# Antibody Fv variants against the phage gp6-like head-tail connector protein

The target is the phage gp6-like head-tail connector protein: MTAPVSLTEAKLFLRVEHEAEDGLIQTLIDAARARVEGEVGLCLTSTSPAPLRLAVMMLVMRAYERGDGEMSAAPVEGWIAPYRVVRL

The starting Fv, numbered sequentially along each chain: VH: EVQLVQSGAEVKKPGSSVKVSCKASGGSIIRYLISWVRQAPGQGLEWMGVIFRILRIENYAQKFQGRVTITADESTSTAYMELSSLRSEDTAVYYCARSALSTLSLLSPAYWGQGTLVTVSS VL: NFMLTQPHSVSESPGKTVTISCTRSSGSIGINGVQWYQQRPGSAPTTVIYDNDKRFSGVPDRFSGSIDSSSNSASLTISGLKTEDEADYYCQSSDIPGFDVVFGGGTKLTVL

Folding the sequences together gives this model.
Amino acid sequence: MTAPVSLTEAKLFLRVEHEAEDGLIQTLIDAARARVEGEVGLCLTSTSPAPLRLAVMMLVMRAYERGDGEMSAAPVEGWIAPYRVVRL
Amino acid sequence: EVQLVQSGAEVKKPGSSVKVSCKASGGSIIRYLISWVRQAPGQGLEWMGVIFRILRIENYAQKFQGRVTITADESTSTAYMELSSLRSEDTAVYYCARSALSTLSLLSPAYWGQGTLVTVSS
Amino acid sequence: NFMLTQPHSVSESPGKTVTISCTRSSGSIGINGVQWYQQRPGSAPTTVIYDNDKRFSGVPDRFSGSIDSSSNSASLTISGLKTEDEADYYCQSSDIPGFDVVFGGGTKLTVL
Repeated sequence: MTAPVSLTEAKLFLRVEHEAEDGLIQTLIDAARARVEGEVGLCLTSTSPAPLRLAVMMLVMRAYERGDGEMSAAPVEGWIAPYRVVRL
Repeated sequence: EVQLVQSGAEVKKPGSSVKVSCKASGGSIIRYLISWVRQAPGQGLEWMGVIFRILRIENYAQKFQGRVTITADESTSTAYMELSSLRSEDTAVYYCARSALSTLSLLSPAYWGQGTLVTVSS
Repeated sequence: NFMLTQPHSVSESPGKTVTISCTRSSGSIGINGVQWYQQRPGSAPTTVIYDNDKRFSGVPDRFSGSIDSSSNSASLTISGLKTEDEADYYCQSSDIPGFDVVFGGGTKLTVL
């Protein structure tokens, strides 16, 4: 099972060319994936819909640039809401 | 600061194809969402499609599905748009554009190339 | 699918204020961001406003963007009009599922 965003992909996007922050970036990827999965009610993979993979990447970028550990889905709500699984 | 420089004007016959290039000066093309937008003479802006190479994303407006191919070459920092089965209605200025990496408007053009006139005439 | 409707043209005198509207046909305006572009004759578009109300780099602060949820519309406001502001202005927004990227029809601004 492949992740919706890989460490290599995230590093390219963030322009990180060294390995010193690999642990941090991987943690951010895992957190962003878990947040989006929690909001939509679906598991995410590398073949998930493009908007959901983009949402994960954008949350990683926001968390990396801000430097805090808070992972809110609010910035990407418009991207993920249409995929949300409704529970009755 | 990245500038997008497009290939020169082209004159094409109906039924042929055109491939327009868009080179990012001094920067990476694959890091961004690269969109293509066209404008027929005297008309408004029309979105054609987008590529985001890092996540292997390509998406085309329904009107162009099957006729347009958007690609990106990492080694030359160049994106390409190829439109096939050209008709006179495809006469337009074709723009490439790069996103601003905004969470609200990620798909949206932010930095524009200078445009490439493609004329389709018999 | 949705449409963005703009007035065909607006005009105003130098030094005055003009507002250009952009009404969305379905779905809530501003959720996925509204952009505004300026296009002078013979030139490529340039970005003026992104994310509803943020000015793009180098854009004077007399340009502003806003959202009105009650009318489901966005507005571009240009104060202190200058003759150089005479151009076509396009709003743009999108729906992310399906990658529906839509431009308004454009508004010709004439500065008298």

All structures and outcomes here are computed predictions, and none comes from an experiment.

## 1. VH F52P

On this prediction, VH F52P would make binding far weaker, so the starting design remains the running best. In CDR-H2, F52 rests against target F13 and L54. With proline, the Fv cannot be placed reliably on the target. Losing the aromatic ring probably uncovers this hydrophobic patch, and proline may also distort the loop.

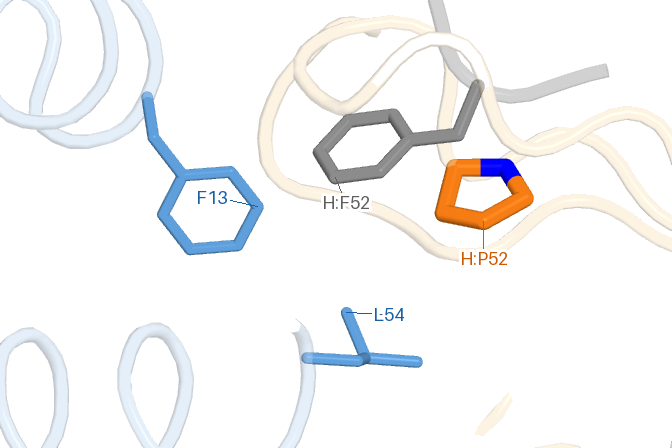
VH F52P, with the old side chain in gray, the new one in orange, and target F13 and L54 in blue. Dashes in these pictures mark polar contacts in a single prediction; only those that persist from model to model count as bonds in the text.

## 2. VH L104E and VL P97K

The predicted grip of the VH L104E, VL P97K variant tightens, and it becomes the running best. In CDR-H3, L104 only grazes target P75, and the glutamate finds no lasting partner. In CDR-L3, K97 keeps the proline's contacts with target P82 and Y83 and adds a backbone hydrogen bond to Y83. VH L33 also reaches target L54. The new bond may help, as may replacing a little-used leucine with a polar residue, but the effects cannot be separated.

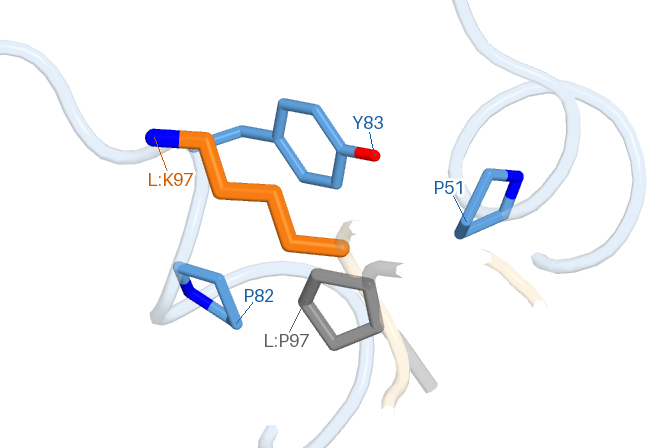
VL P97K beside target P51, P82 and Y83.

## 3. VL K97E and VL F99L

With VL K97E and F99L, predicted affinity stays about level with the running best, and neither change is kept. E97 still touches target Y83 but loses the hydrogen bond and the contact with P82. L99 holds target A50 and P51 but misses L54, as VH L33 now does. These lost contacts appear dispensable in this combination.

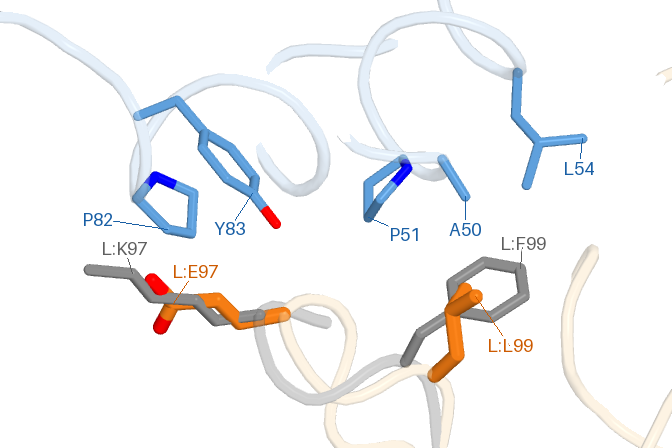
VL F99L and K97E with target A50, P51, L54, P82 and Y83.

## 4. VH F52I and VL I96R

Together, VH F52I and VL I96R are predicted to make binding far weaker, and both are dropped. VH F52 covers target F13 and L54, while VL I96 sits against target P51 and W79. The variant has no dependable bound structure. Isoleucine may be a poor substitute for the ring, and arginine brings charge to a nonpolar surface; either could be responsible.

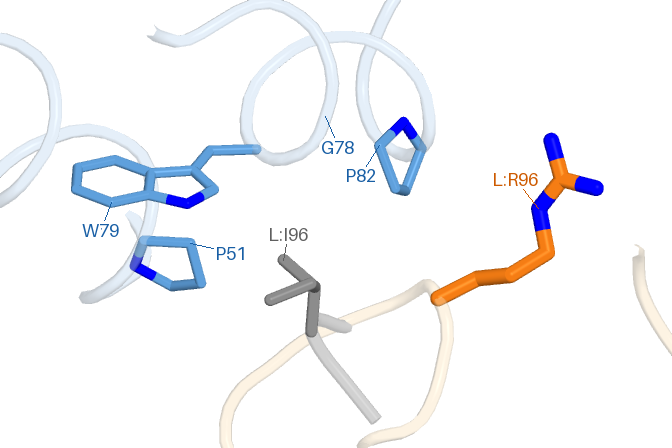
VL I96R, with the variant overlaid on the earlier design's pose, near target P51, G78, W79 and P82.

## 5. VH L55G

The modelled grip of the VH L55G variant loosens sharply, so leucine stays. This CDR-H2 side chain lies against target E9, R53, L54 and M57, whereas glycine keeps only the backbone hydrogen bond to R53. VH L33 and VL F99 also lose target L54. A new hydrogen bond from VH R56 to the backbone of target S46 apparently cannot make up for the missing packing.

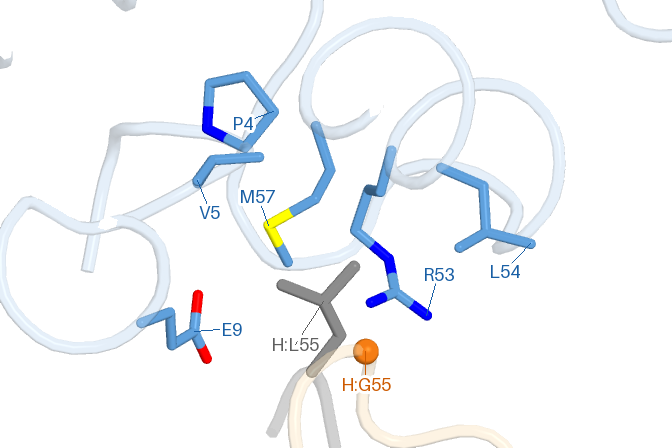
VH L55G among target P4, V5, E9, R53, L54 and M57.

## 6. VH I54L

VH I54L leaves predicted affinity diminished versus the running best and is not kept. Both isomers touch target E9, L12 and F13, but neighbouring VH L55 loses its packing against target R53. Since hydrophobicity hardly changes, the shape of the beta-branched isoleucine probably matters to how CDR-H2 sits.

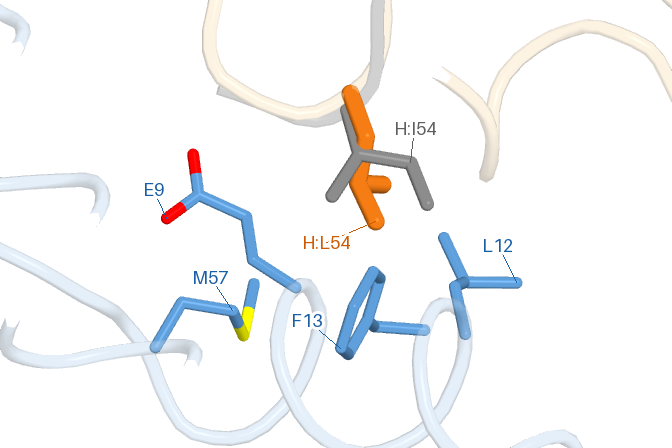
VH I54L beside target E9, L12, F13 and M57.

## 7. VH T103S and VL F99R

On this prediction, VH T103S with VL F99R would make binding much weaker, and the pair is discarded. VH T103 contacts target M58 and P75 and makes a backbone hydrogen bond to W79; serine merely brushes P75. VL F99 covers target A50, P51 and L54, while arginine makes no stable contact. VH L33 also loses target L54, and VL K97 loses target P82. Charge probably suits the nonpolar patch poorly, though this design isolates neither change.

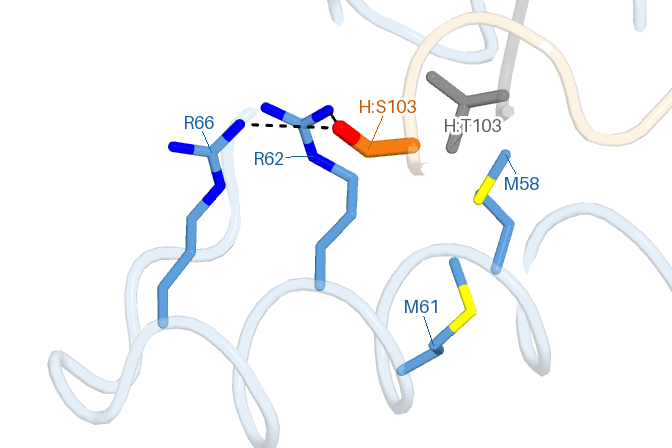
VH T103S, with the old binder overlaid on the new pose, near target M58, M61, R62 and R66.

## 8. VH P109A

The computed grip of the VH P109A variant tightens, making it the running best. Neither residue at this CDR-H3 position has a persistent target contact, but others shift. VH E104 gains a backbone hydrogen bond to target W79, and VH L106 reaches target P51. Meanwhile, VH T103 stops packing against target M58 and P75, and VH L33 leaves target L54. Removing proline's backbone constraint plausibly lets the loop settle more favourably.

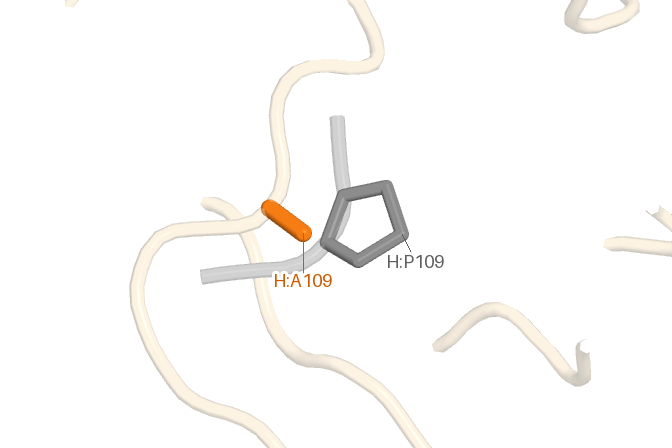
VH P109A, with no target residue close enough to draw.

## 9. VH T103S and VH A110L

With VH T103S and A110L, predicted affinity is roughly retained, and the running best stands. T103 now only skims target M58 and W79, and serine skims W79. Neither alanine nor leucine at 110 engages the target. This tolerance points toward VL F99R as the problem in design 7, although T103 is more involved in that earlier setting.

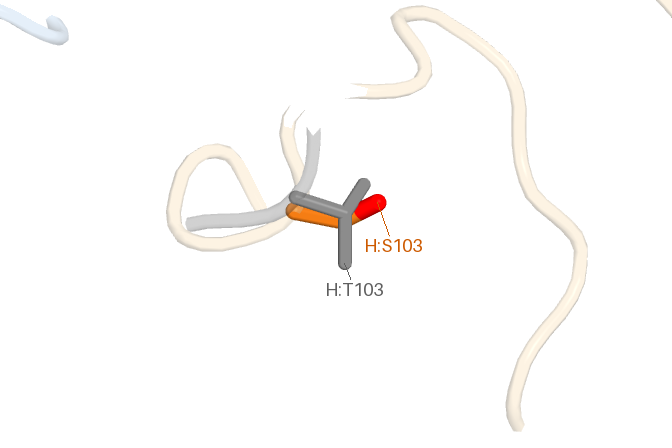
VH T103S, with no target residue near enough to show.

## 10. VH R31I

VH R31I is predicted to make binding far weaker, so arginine stays. In CDR-H1, R31 hydrogen-bonds to the backbone of target F13 and lies against target R15, despite their like charges. The isoleucine variant yields no trustworthy placement. Its short, nonpolar side chain cannot make that bond, which likely outweighs any relief from repulsion.

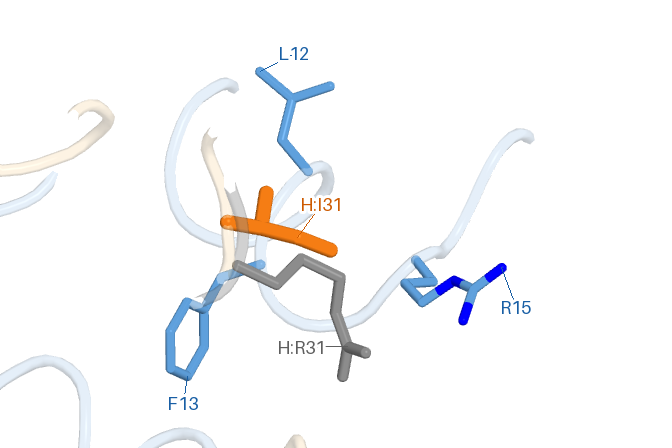
VH R31I beside target L12, F13 and R15.

## 11. VH A100D

The predicted grip of the VH A100D variant tightens, and the change joins the running best. Neither alanine nor aspartate at this CDR-H3 position touches the target consistently. Elsewhere, VH E104 gains contact with target P75, and VH L55 loses target L54. An indirect effect on loop shape is possible, but the contacts do not clearly explain the gain.

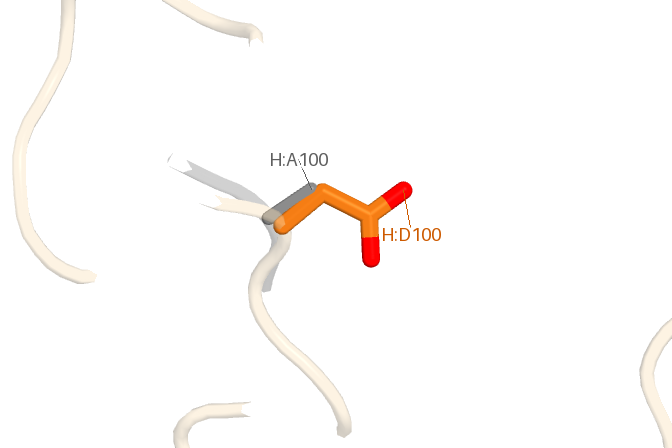
VH A100D, with no target residue within drawing distance.

## 12. VH I54S and VL K97L

With VH I54S and VL K97L, expected affinity falls below the running best, and neither is carried forward. VH S54 keeps target F13 but gives up E9 and L12, while VL L97 preserves contact with target P82 and Y83. VH I30 now reaches target L12, VH L55 reaches target V5, and VH R31 forms a salt bridge with target E65. The small, polar serine is the likelier cause of the decline, but it is not tested alone.

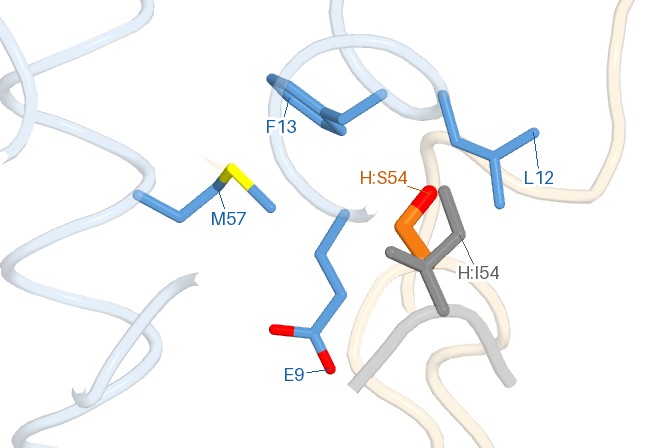
VH I54S with target E9, L12, F13 and M57.

## 13. VH T103P

On this prediction, VH T103P would make binding weaker, so threonine stays. Where threonine only brushes target M58 and W79, proline presses against M58 and P75 and makes a backbone hydrogen bond to W79. VH L55 also regains target L54, and VH L101 reaches target M58. However, VH E104 loses its P75 contact and its bond to W79. As in design 8, the loop seems better served when position 104 makes that bond.

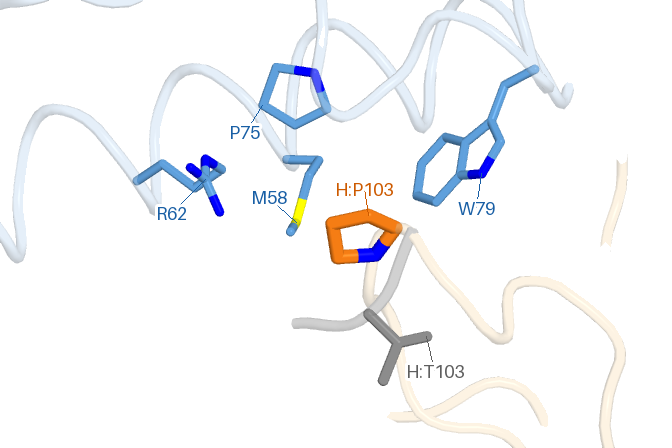
VH T103P near target M58, R62, P75 and W79.

## 14. VH T103E

The modelled grip of the VH T103E variant neither tightens nor loosens appreciably, and the change is not kept. Glutamate, like threonine, makes only glancing contact with target M58 and W79. The side chain probably has enough access to solvent to accommodate a charge.

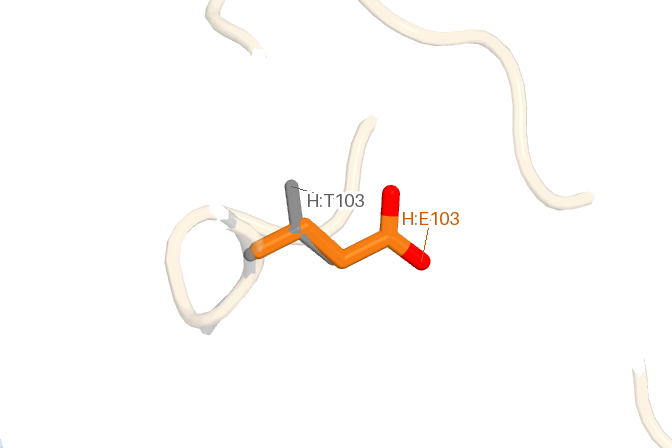
VH T103E, with no target residue close enough to appear.

## 15. VL I31L

VL I31L leaves predicted affinity about the same, so the running best is unchanged. Both side chains at this CDR-L1 position just graze target G78. Neighbouring VL N32 loses its hydrogen bond to the G78 backbone, which suggests that this bond contributes little.

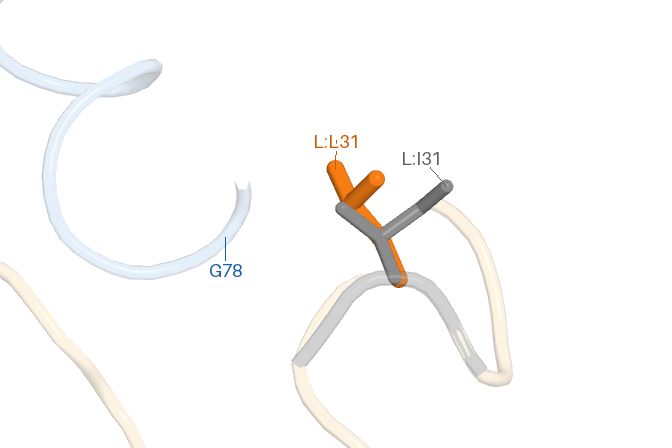
VL I31L beside target G78.

## 16. VL I96V

VL I96V is predicted to make binding essentially no different, and isoleucine stays. Valine keeps the contacts with target P51, W79 and P82, although VH L106 loses target L54. A slightly smaller branched, nonpolar side chain appears sufficient here.

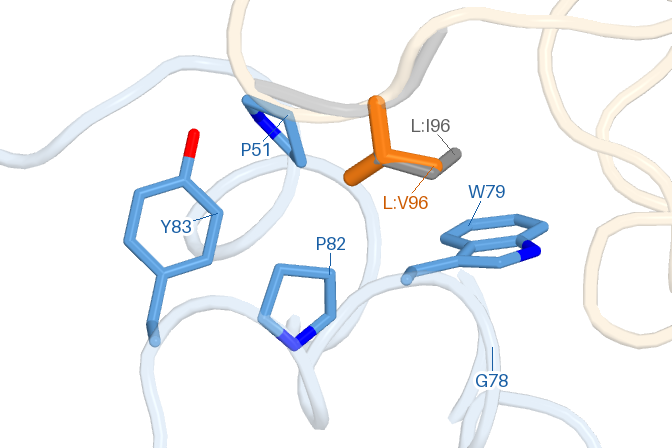
VL I96V among target P51, G78, W79, P82 and Y83.

## The resulting design and what the target wants

Design 11 is the best overall, with far stronger predicted binding than the start and a confidently modelled interface. It carries VH A100D, L104E and P109A, plus VL P97K.

Its sequence: VH: EVQLVQSGAEVKKPGSSVKVSCKASGGSIIRYLISWVRQAPGQGLEWMGVIFRILRIENYAQKFQGRVTITADESTSTAYMELSSLRSEDTAVYYCARSDLSTESLLSAAYWGQGTLVTVSS VL: NFMLTQPHSVSESPGKTVTISCTRSSGSIGINGVQWYQQRPGSAPTTVIYDNDKRFSGVPDRFSGSIDSSSNSASLTISGLKTEDEADYYCQSSDIKGFDVVFGGGTKLTVL

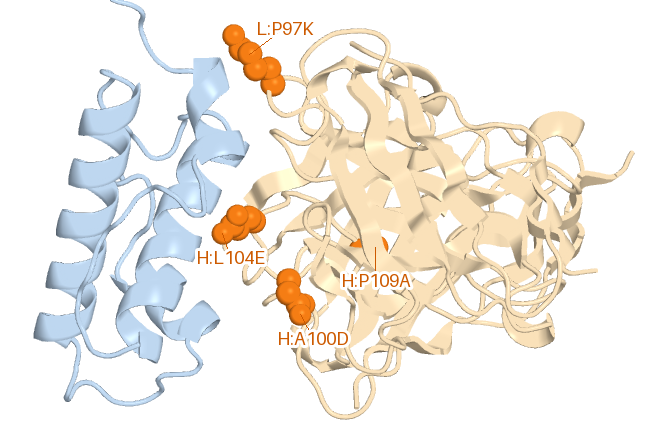
The whole final complex, with the target in pale blue, the binder in pale orange, and side chains that differ from the start as orange spheres.

The predictions favour a closely fitted hydrophobic surface against the target's helices, especially from CDR-H2. That means phenylalanine at VH 52 over target F13 and L54, isoleucine at VH 54 against target E9, L12 and F13, and leucine at VH 55 against target E9, R53 and M57. Arginine is favoured at VH 31, where it bonds to the target F13 backbone. VH R56 forms a salt bridge with target E9, and VH I57, L101 and L106 add nonpolar contacts, though none of these is varied.

In CDR-L3, the predictions favour nonpolar residues at VL 96, facing target P51 and W79, and at VL 99, facing target A50 and P51. VL 97 appears more permissive. In CDR-H3, they favour aspartate at 100, alanine at 109, and an arrangement in which E104 makes the backbone bond to target W79, while 103 accepts several polar side chains.

The changes to avoid are proline at VH 52 or 103, glycine at VH 55, isoleucine at VH 31, and reshaping VH I54. Arginine at VL 96 or 99 is also suspect, although that evidence comes only from paired changes.